The target is the bifunctional 4-hydroxy-2-oxoglutarate aldolase/2-dehydro-3-deoxy-phosphogluconate aldolase from Bacillaceae.

Target sequence: MIEKLKKDKIVAIFRNVPFEELLPQVDLLVENGIRIMEVTLDSPSALSSLYELKKRYDQDIHLGAGTVMRSEDVARVNDIGAEFIISPHIDIEVIKATKELGLTSIPGAFSPTEIATAHQYGADMIKVFPASTLGAEYVKNLKGPFSSIPFMATGGINEHNAKEFLESGYTSLGVGSSLTSVKDGDLIAFKQKVKAFTNLQLQ

Starting nanobody, numbered sequentially rather than by an antibody scheme: QVQLAESGGGLVQPGGSLRLSCSASGGWDDIELVGWYRQAPGKQRELVASIHLRIKDYTNYADSVKGRFTISRDNVEKRVYLEMNNLKPEDTAVYYCNANDEDNPYWGQGTQVTVSS

Backbone model:
């Protein structure tokens, strides 16, 4: 999974997206070259959404669960076919449960102490939130002491700043409504925006 | 659109205390993380403390303020507080409330804190 994140770089984050909008939006992303998806467990019907996405797209997408706060939920999303687990903070039991099932662990952290703890317990990547507020260069402070750890930038990432975050040393980007909705129904503008993200995959 | 207002700044002697308040209008239920940042003259804006609005007991503090400052929230009044104790001259700065939903940061106008005898 980490090699896919290094290659494809872009994770589309679905939070509170109604099921009737979910499948059409995932179709648009897959058609336009975005294939790594996260559904947050605090979303309505999140488990049903994960199940239907896995059933419909199977190997055409890489599917993960976000906002995973309890170790028992790791087992549930594993049974559905999720490949990675994003927790919003360092929860050692969530990290352990994730690694015991052979899944990719991506806990949220931004302080050096949090990152050290997550790494000690086997986290594969660190999600940095809120990335735009901290600034793209924040990752440089982390790569000194944590040079081998890949980082995902999440929070305020869009088509205008995405390149800057990757050039600063982030391995991948978590992107919300910029990828998980079509503003005003403008498919032309949406496809141009998606192209800005997918061009980063060619680097 | 989220709008933020800070209050509670002022002049205080070293060793004194202040309580900053940040109120949010519009979009409170969509905000995930609130942070207090500060900027002293000629310095970069720095994180002081943050609190998650949806995750219980998830807070972060800068090392320079640990044990002296406490961040807290009131979901009914839609406010975030920064209680600052044992204030030092180095704490003198403009303090900014920052709110983050998944897509956007939002900033208040700032409140001045001055620690001087």

All structures and changes in binding described here are computed, and none has been checked by experiment.

The first mutant has arginine in place of the binder's Ser50, tyrosine in place of Asp101 and isoleucine in place of Glu102. Its modelled interaction is much weaker than that of the starting design, the initial reference. In the reference, Ser50 and Asp101 only graze the target's Phe110 and Phe129, respectively, while Glu102 forms a salt bridge with target Arg15 and a backbone hydrogen bond with Gly156. The mutant cannot be placed reliably, so the cause is unresolved.

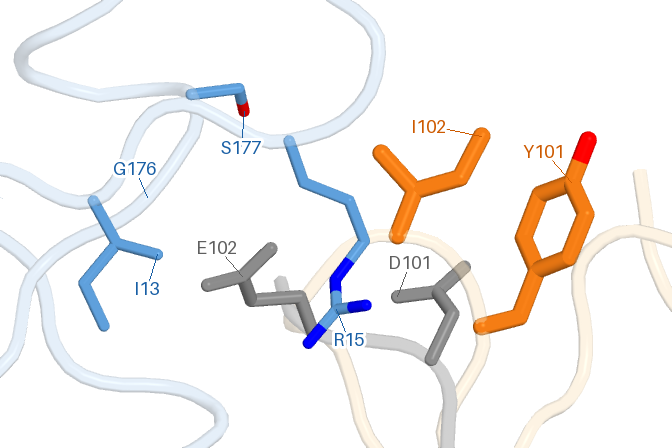
Isoleucine in place of Glu102 and tyrosine in place of Asp101, overlaid on the reference pose near target Ile13, Arg15, Gly176 and Ser177, with old side chains gray, new ones orange and target residues blue. Dashes in these pictures mark polar contacts in a single prediction; only those that persist from model to model count as bonds in the text.

With leucine in place of the binder's Ile55, tyrosine in place of Asn98 and threonine in place of Glu102, the modelled interface deteriorates sharply. Ile55 of CDR2 originally rests against target Met69 and Pro88, and Asn98 of CDR3 against Thr133. Tyrosine needs more room than asparagine and threonine cannot form a salt bridge, but the pose is too uncertain to test either explanation.

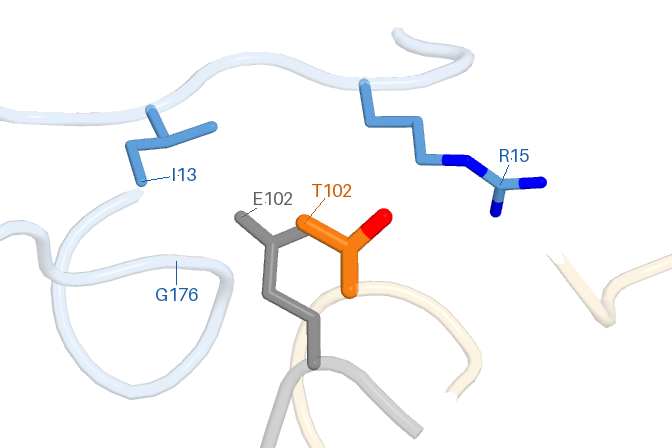
Threonine in place of Glu102, with target Ile13, Arg15 and Gly176.

Tryptophan in place of the binder's Glu102, with asparagine in place of Asp103, makes the modelled interaction far weaker. In the reference, Asp103 hydrogen-bonds to both the backbone and the side chain of target Ser177. Two neighboring negative charges disappear from CDR3 together, and no dependable pose shows which matters more.

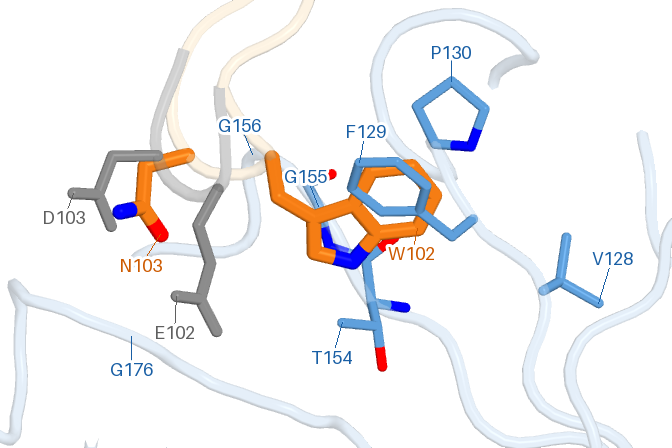
Tryptophan in place of Glu102 and asparagine in place of Asp103, overlaid on the reference pose near target Phe129, Gly156 and Gly176.

A mutant with glutamine in place of the binder's Ile55, methionine in place of Asp101 and threonine in place of Pro105 has a much poorer modelled interface. Glutamine brings a polar amide to a position that faces nonpolar target side chains. Pro105 only skims target Ser132 and Thr133, although its ring may restrain CDR3. The mutant's position is uncertain, so both effects are conjectural.

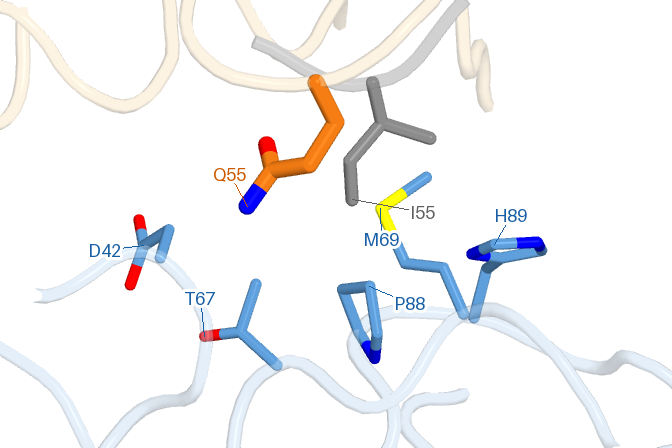
Glutamine in place of Ile55, with target Asp42, Met69, Pro88 and His89.

With asparagine in place of the binder's Tyr58 and histidine in place of Asn104, the modelled interface improves. The tyrosine lay against target His89, whereas Asn58 only brushes His89 and Glu114. His104 comes lightly against target Gly156, where Asn104 had no persistent contact. These marginal contacts do not explain the gain. The mutant becomes the reference.

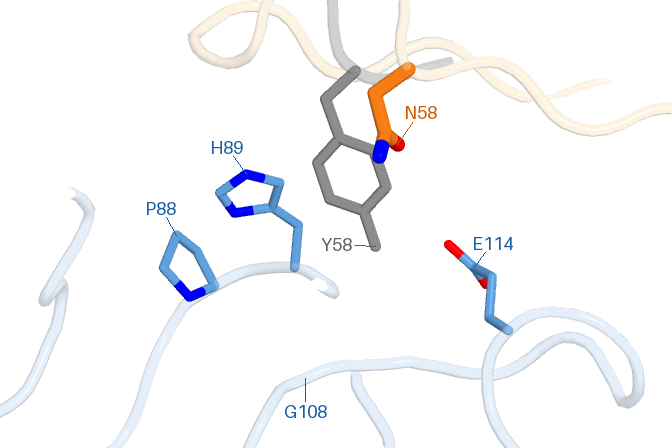
Asparagine in place of Tyr58, with target Pro88, His89, Gly108 and Glu114.

Aspartate in place of both Glu32 and Glu102 of the binder, with valine in place of Ile55, leaves the modelled interaction much weaker. In CDR1, Asp32 keeps the glutamate's contact with target Phe129, which binder Leu33 now also meets, but loses the salt bridge to Arg15. Asp102 still pairs with target Arg15 and adds Lys127, yet lies close to the like-charged Glu38. Val55 retains target His89 but not Pro88, both of which Ile55 touches in this reference. The shorter acids may put their charges in less suitable places.

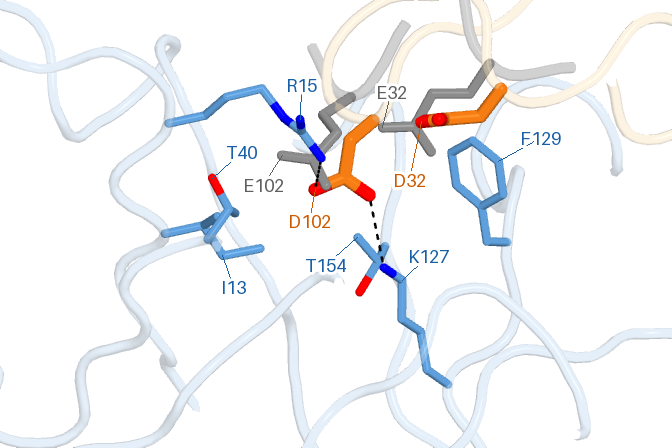
Aspartate in place of Glu102 and Glu32, with target Arg15, Lys127 and Phe129.

The modelled interface deteriorates greatly with isoleucine in place of the binder's Glu32 and phenylalanine in place of Leu33. Phe33 extends the leucine's contact with target Pro130 to Phe110 and Phe129. Ile32 stays against Phe129 but cannot pair with Arg15. This salt bridge is also missing in the preceding mutant, which suggests that it matters, although neither isolates it.

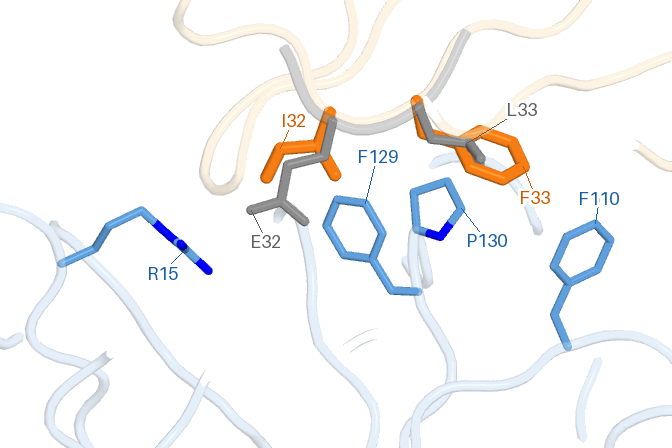
Phenylalanine in place of Leu33 and isoleucine in place of Glu32, with target Arg15, Phe110, Phe129 and Pro130.

Phenylalanine in place of the binder's His52, leucine in place of Arg54 and asparagine in place of Asp103 give a far weaker modelled interaction. His52 and Arg54 have only slight contact in the reference, with target Pro88 and Met69 respectively, while Asp103 lies against Gly176 and hydrogen-bonds to Ser177. A neutral amide may accept those bonds less well than a carboxylate, but no reliable pose is available to show this.

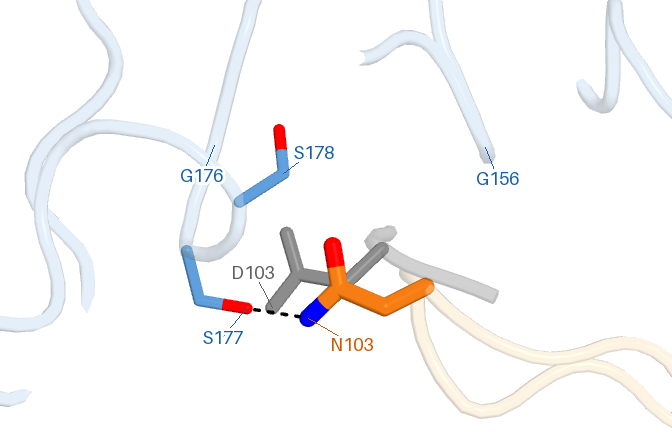
Asparagine in place of Asp103, with target Gly156, Gly176, Ser177 and Ser178.

With leucine in place of both Ile55 and Asn98 of the binder, and proline in place of Asn58, the modelled interface deteriorates severely. Proline restricts the backbone and could distort CDR2 beside target His89, while Leu98 offers no polar group to target Thr133. The mutant has no well-defined placement, leaving the cause open.

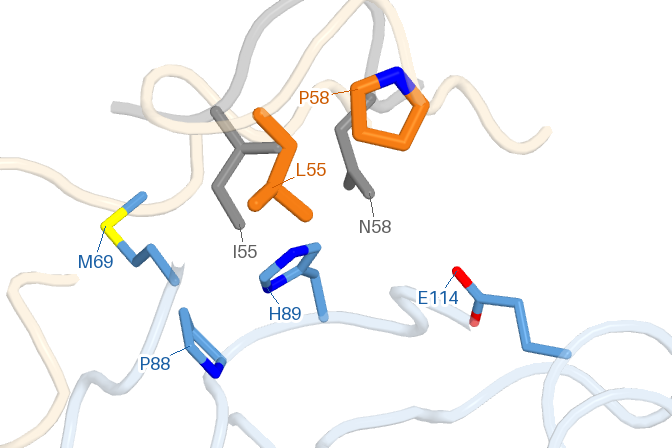
Leucine in place of Ile55 and proline in place of Asn58, with target Met69, Pro88, His89 and Glu114.

Tryptophan in place of both Ser50 and Glu102 of the binder, with proline in place of Ile55, makes the modelled interaction weaker. Trp50 loses the serine's faint contact with target Phe110, and Pro55 keeps His89 while exchanging Pro88 for Met69. Trp102 gives up the salt bridge but lies against target Ile13, Arg15 and Gly176, and binder Asn98 settles onto Thr133. Position 102 can apparently accommodate a nonpolar group, though this combination brings no net benefit.

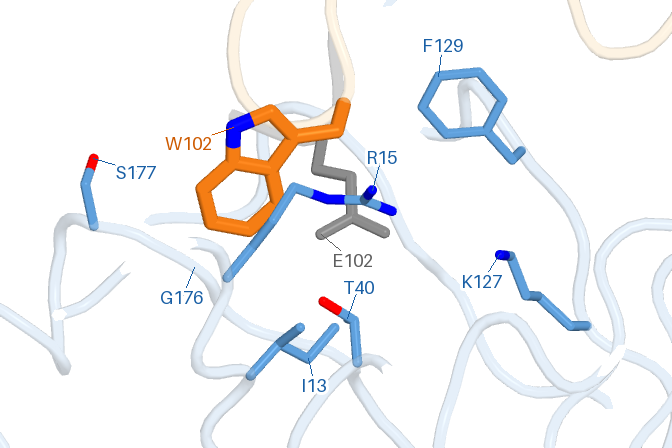
Tryptophan in place of Glu102, with target Ile13, Arg15, Phe129 and Gly176.

With methionine in place of the binder's Leu33 and threonine in place of Asp101, the modelled interaction gets stronger. Met33 trades the leucine's contact with target Pro130 for Phe110 and Phe129, plausibly because its flexible chain fits well against aromatic rings. Thr101 removes a charge and adds light contact with target Gly155 and Gly156 to that with Phe129. Either mutation could be responsible, and both pass into the new reference.

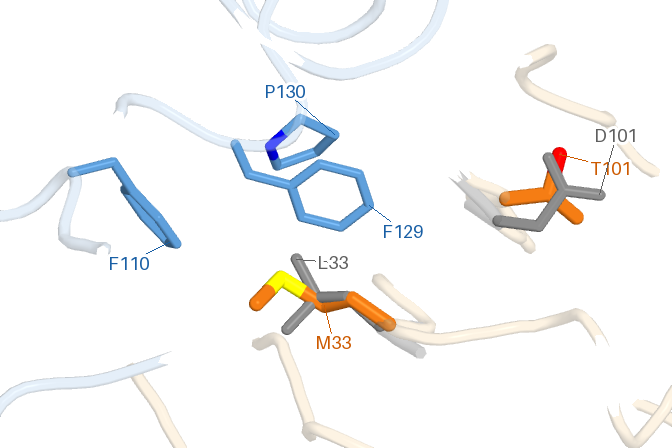
Methionine in place of Leu33 and threonine in place of Asp101, with target Phe110, Phe129 and Pro130.

Serine in place of the binder's Thr101, with threonine in place of Asp103, causes a large deterioration of the modelled interface. Ser101 retains only the faint contact with target Phe129. Thr103 merely grazes Gly156 and Ser177, without the aspartate's hydrogen bonds. Their loss is the likeliest cause, and a new hydrogen bond from binder Asn60 to target Ser111 does not compensate.

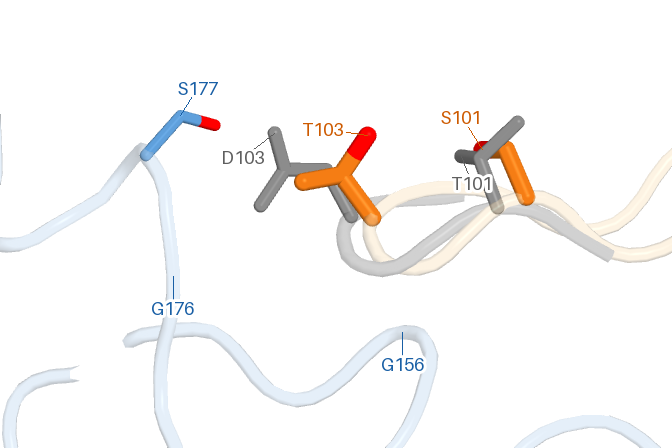
Threonine in place of Asp103 and serine in place of Thr101, with target Gly156, Gly176 and Ser177.

The modelled interaction gets much weaker with leucine in place of the binder's Asn98 and glutamine in place of Asn100. In the reference, Asn100 sits against target Phe129 and Pro130 and hydrogen-bonds to Thr133, which Asn98 lightly touches. The longer glutamine may misplace the amide, although the mutant's pose is too doubtful to confirm it.

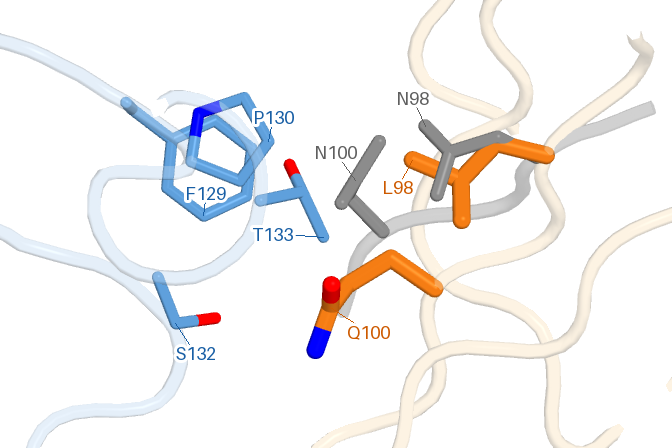
Glutamine in place of Asn100 and leucine in place of Asn98, with target Phe129, Pro130, Ser132 and Thr133.

With glutamine in place of both Ile55 and Glu102 of the binder, and phenylalanine in place of Thr101, the modelled interface is far poorer. Glu102 in this reference touches target Ile13 as well as bonding to Arg15 and Gly156. Glutamine removes its charge without adding a nonpolar tip, and Phe101 may crowd target Gly155 and Gly156. No trustworthy pose emerges to separate the effects.

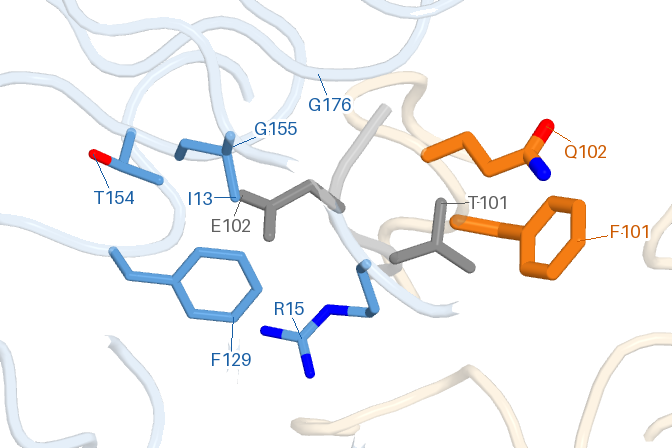
Glutamine in place of Glu102 and phenylalanine in place of Thr101, overlaid on the reference pose near target Ile13, Arg15, Phe129 and Gly155.

With valine in place of the binder's Ile55, tyrosine in place of Asn58 and leucine in place of Glu102, the modelled interaction gets stronger. Val55 preserves the contacts with target Pro88 and His89. The restored Tyr58 lies against His89 and Glu114 and hydrogen-bonds to the latter, a bond absent from the starting design. Leu102 loses the salt bridge but keeps the Ile13 contact and the backbone bond to Gly156, and adds Gly176. That salt bridge is therefore dispensable here, though no single mutation can be credited with the gain. All three are retained.

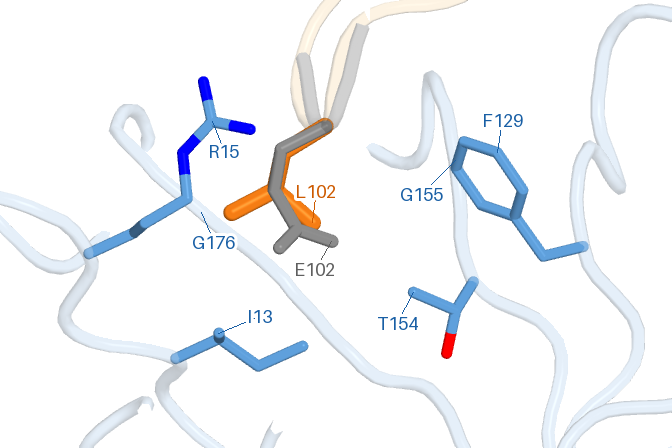
Leucine in place of Glu102, with target Ile13, Arg15, Phe129 and Gly176.

This mutant is the best design overall, with a confidently modelled interface and a much stronger predicted interaction than the starting design. It differs from the start at Met33, Val55, Thr101, Leu102 and His104.

Final sequence: QVQLAESGGGLVQPGGSLRLSCSASGGWDDIEMVGWYRQAPGKQRELVASIHLRVKDYTNYADSVKGRFTISRDNVEKRVYLEMNNLKPEDTAVYYCNANTLDHPYWGQGTQVTVSS

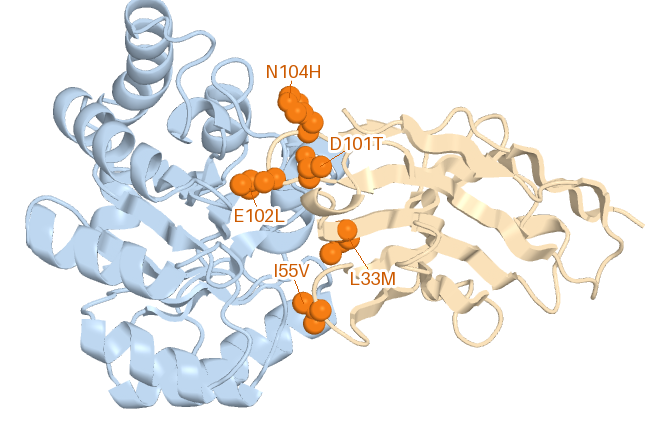
The final complex, with the target pale blue, the binder pale orange and side chains that differ from the start as orange spheres.

For this target, the predictions favor a binder that combines a few well-placed polar groups with nonpolar side chains of moderate size. The polar anchors are a full-length glutamate at binder position 32 for target Arg15, aspartate at 103 for Ser177, and asparagines at 98 and 100 for Thr133, supported by Arg54 pairing with target Asp42. Methionine at 33 suits target Phe110 and Phe129, valine or isoleucine at 55 suits Pro88 and His89, and tyrosine at 58 can reach Glu114. At 102, leucine fits against target Ile13 and Gly176 while keeping the backbone bond to Gly156. In the binder's framework, Tyr37 and Trp107 cover target Thr133, and Leu47 and Asn60 cover Phe110.

The predictions disfavor replacing binder Glu32, Asn98, Asn100 or Asp103, adding bulk at 50 or 101, and putting glutamine or leucine at 55. Every mutation was tested in combination, so these preferences remain inferences.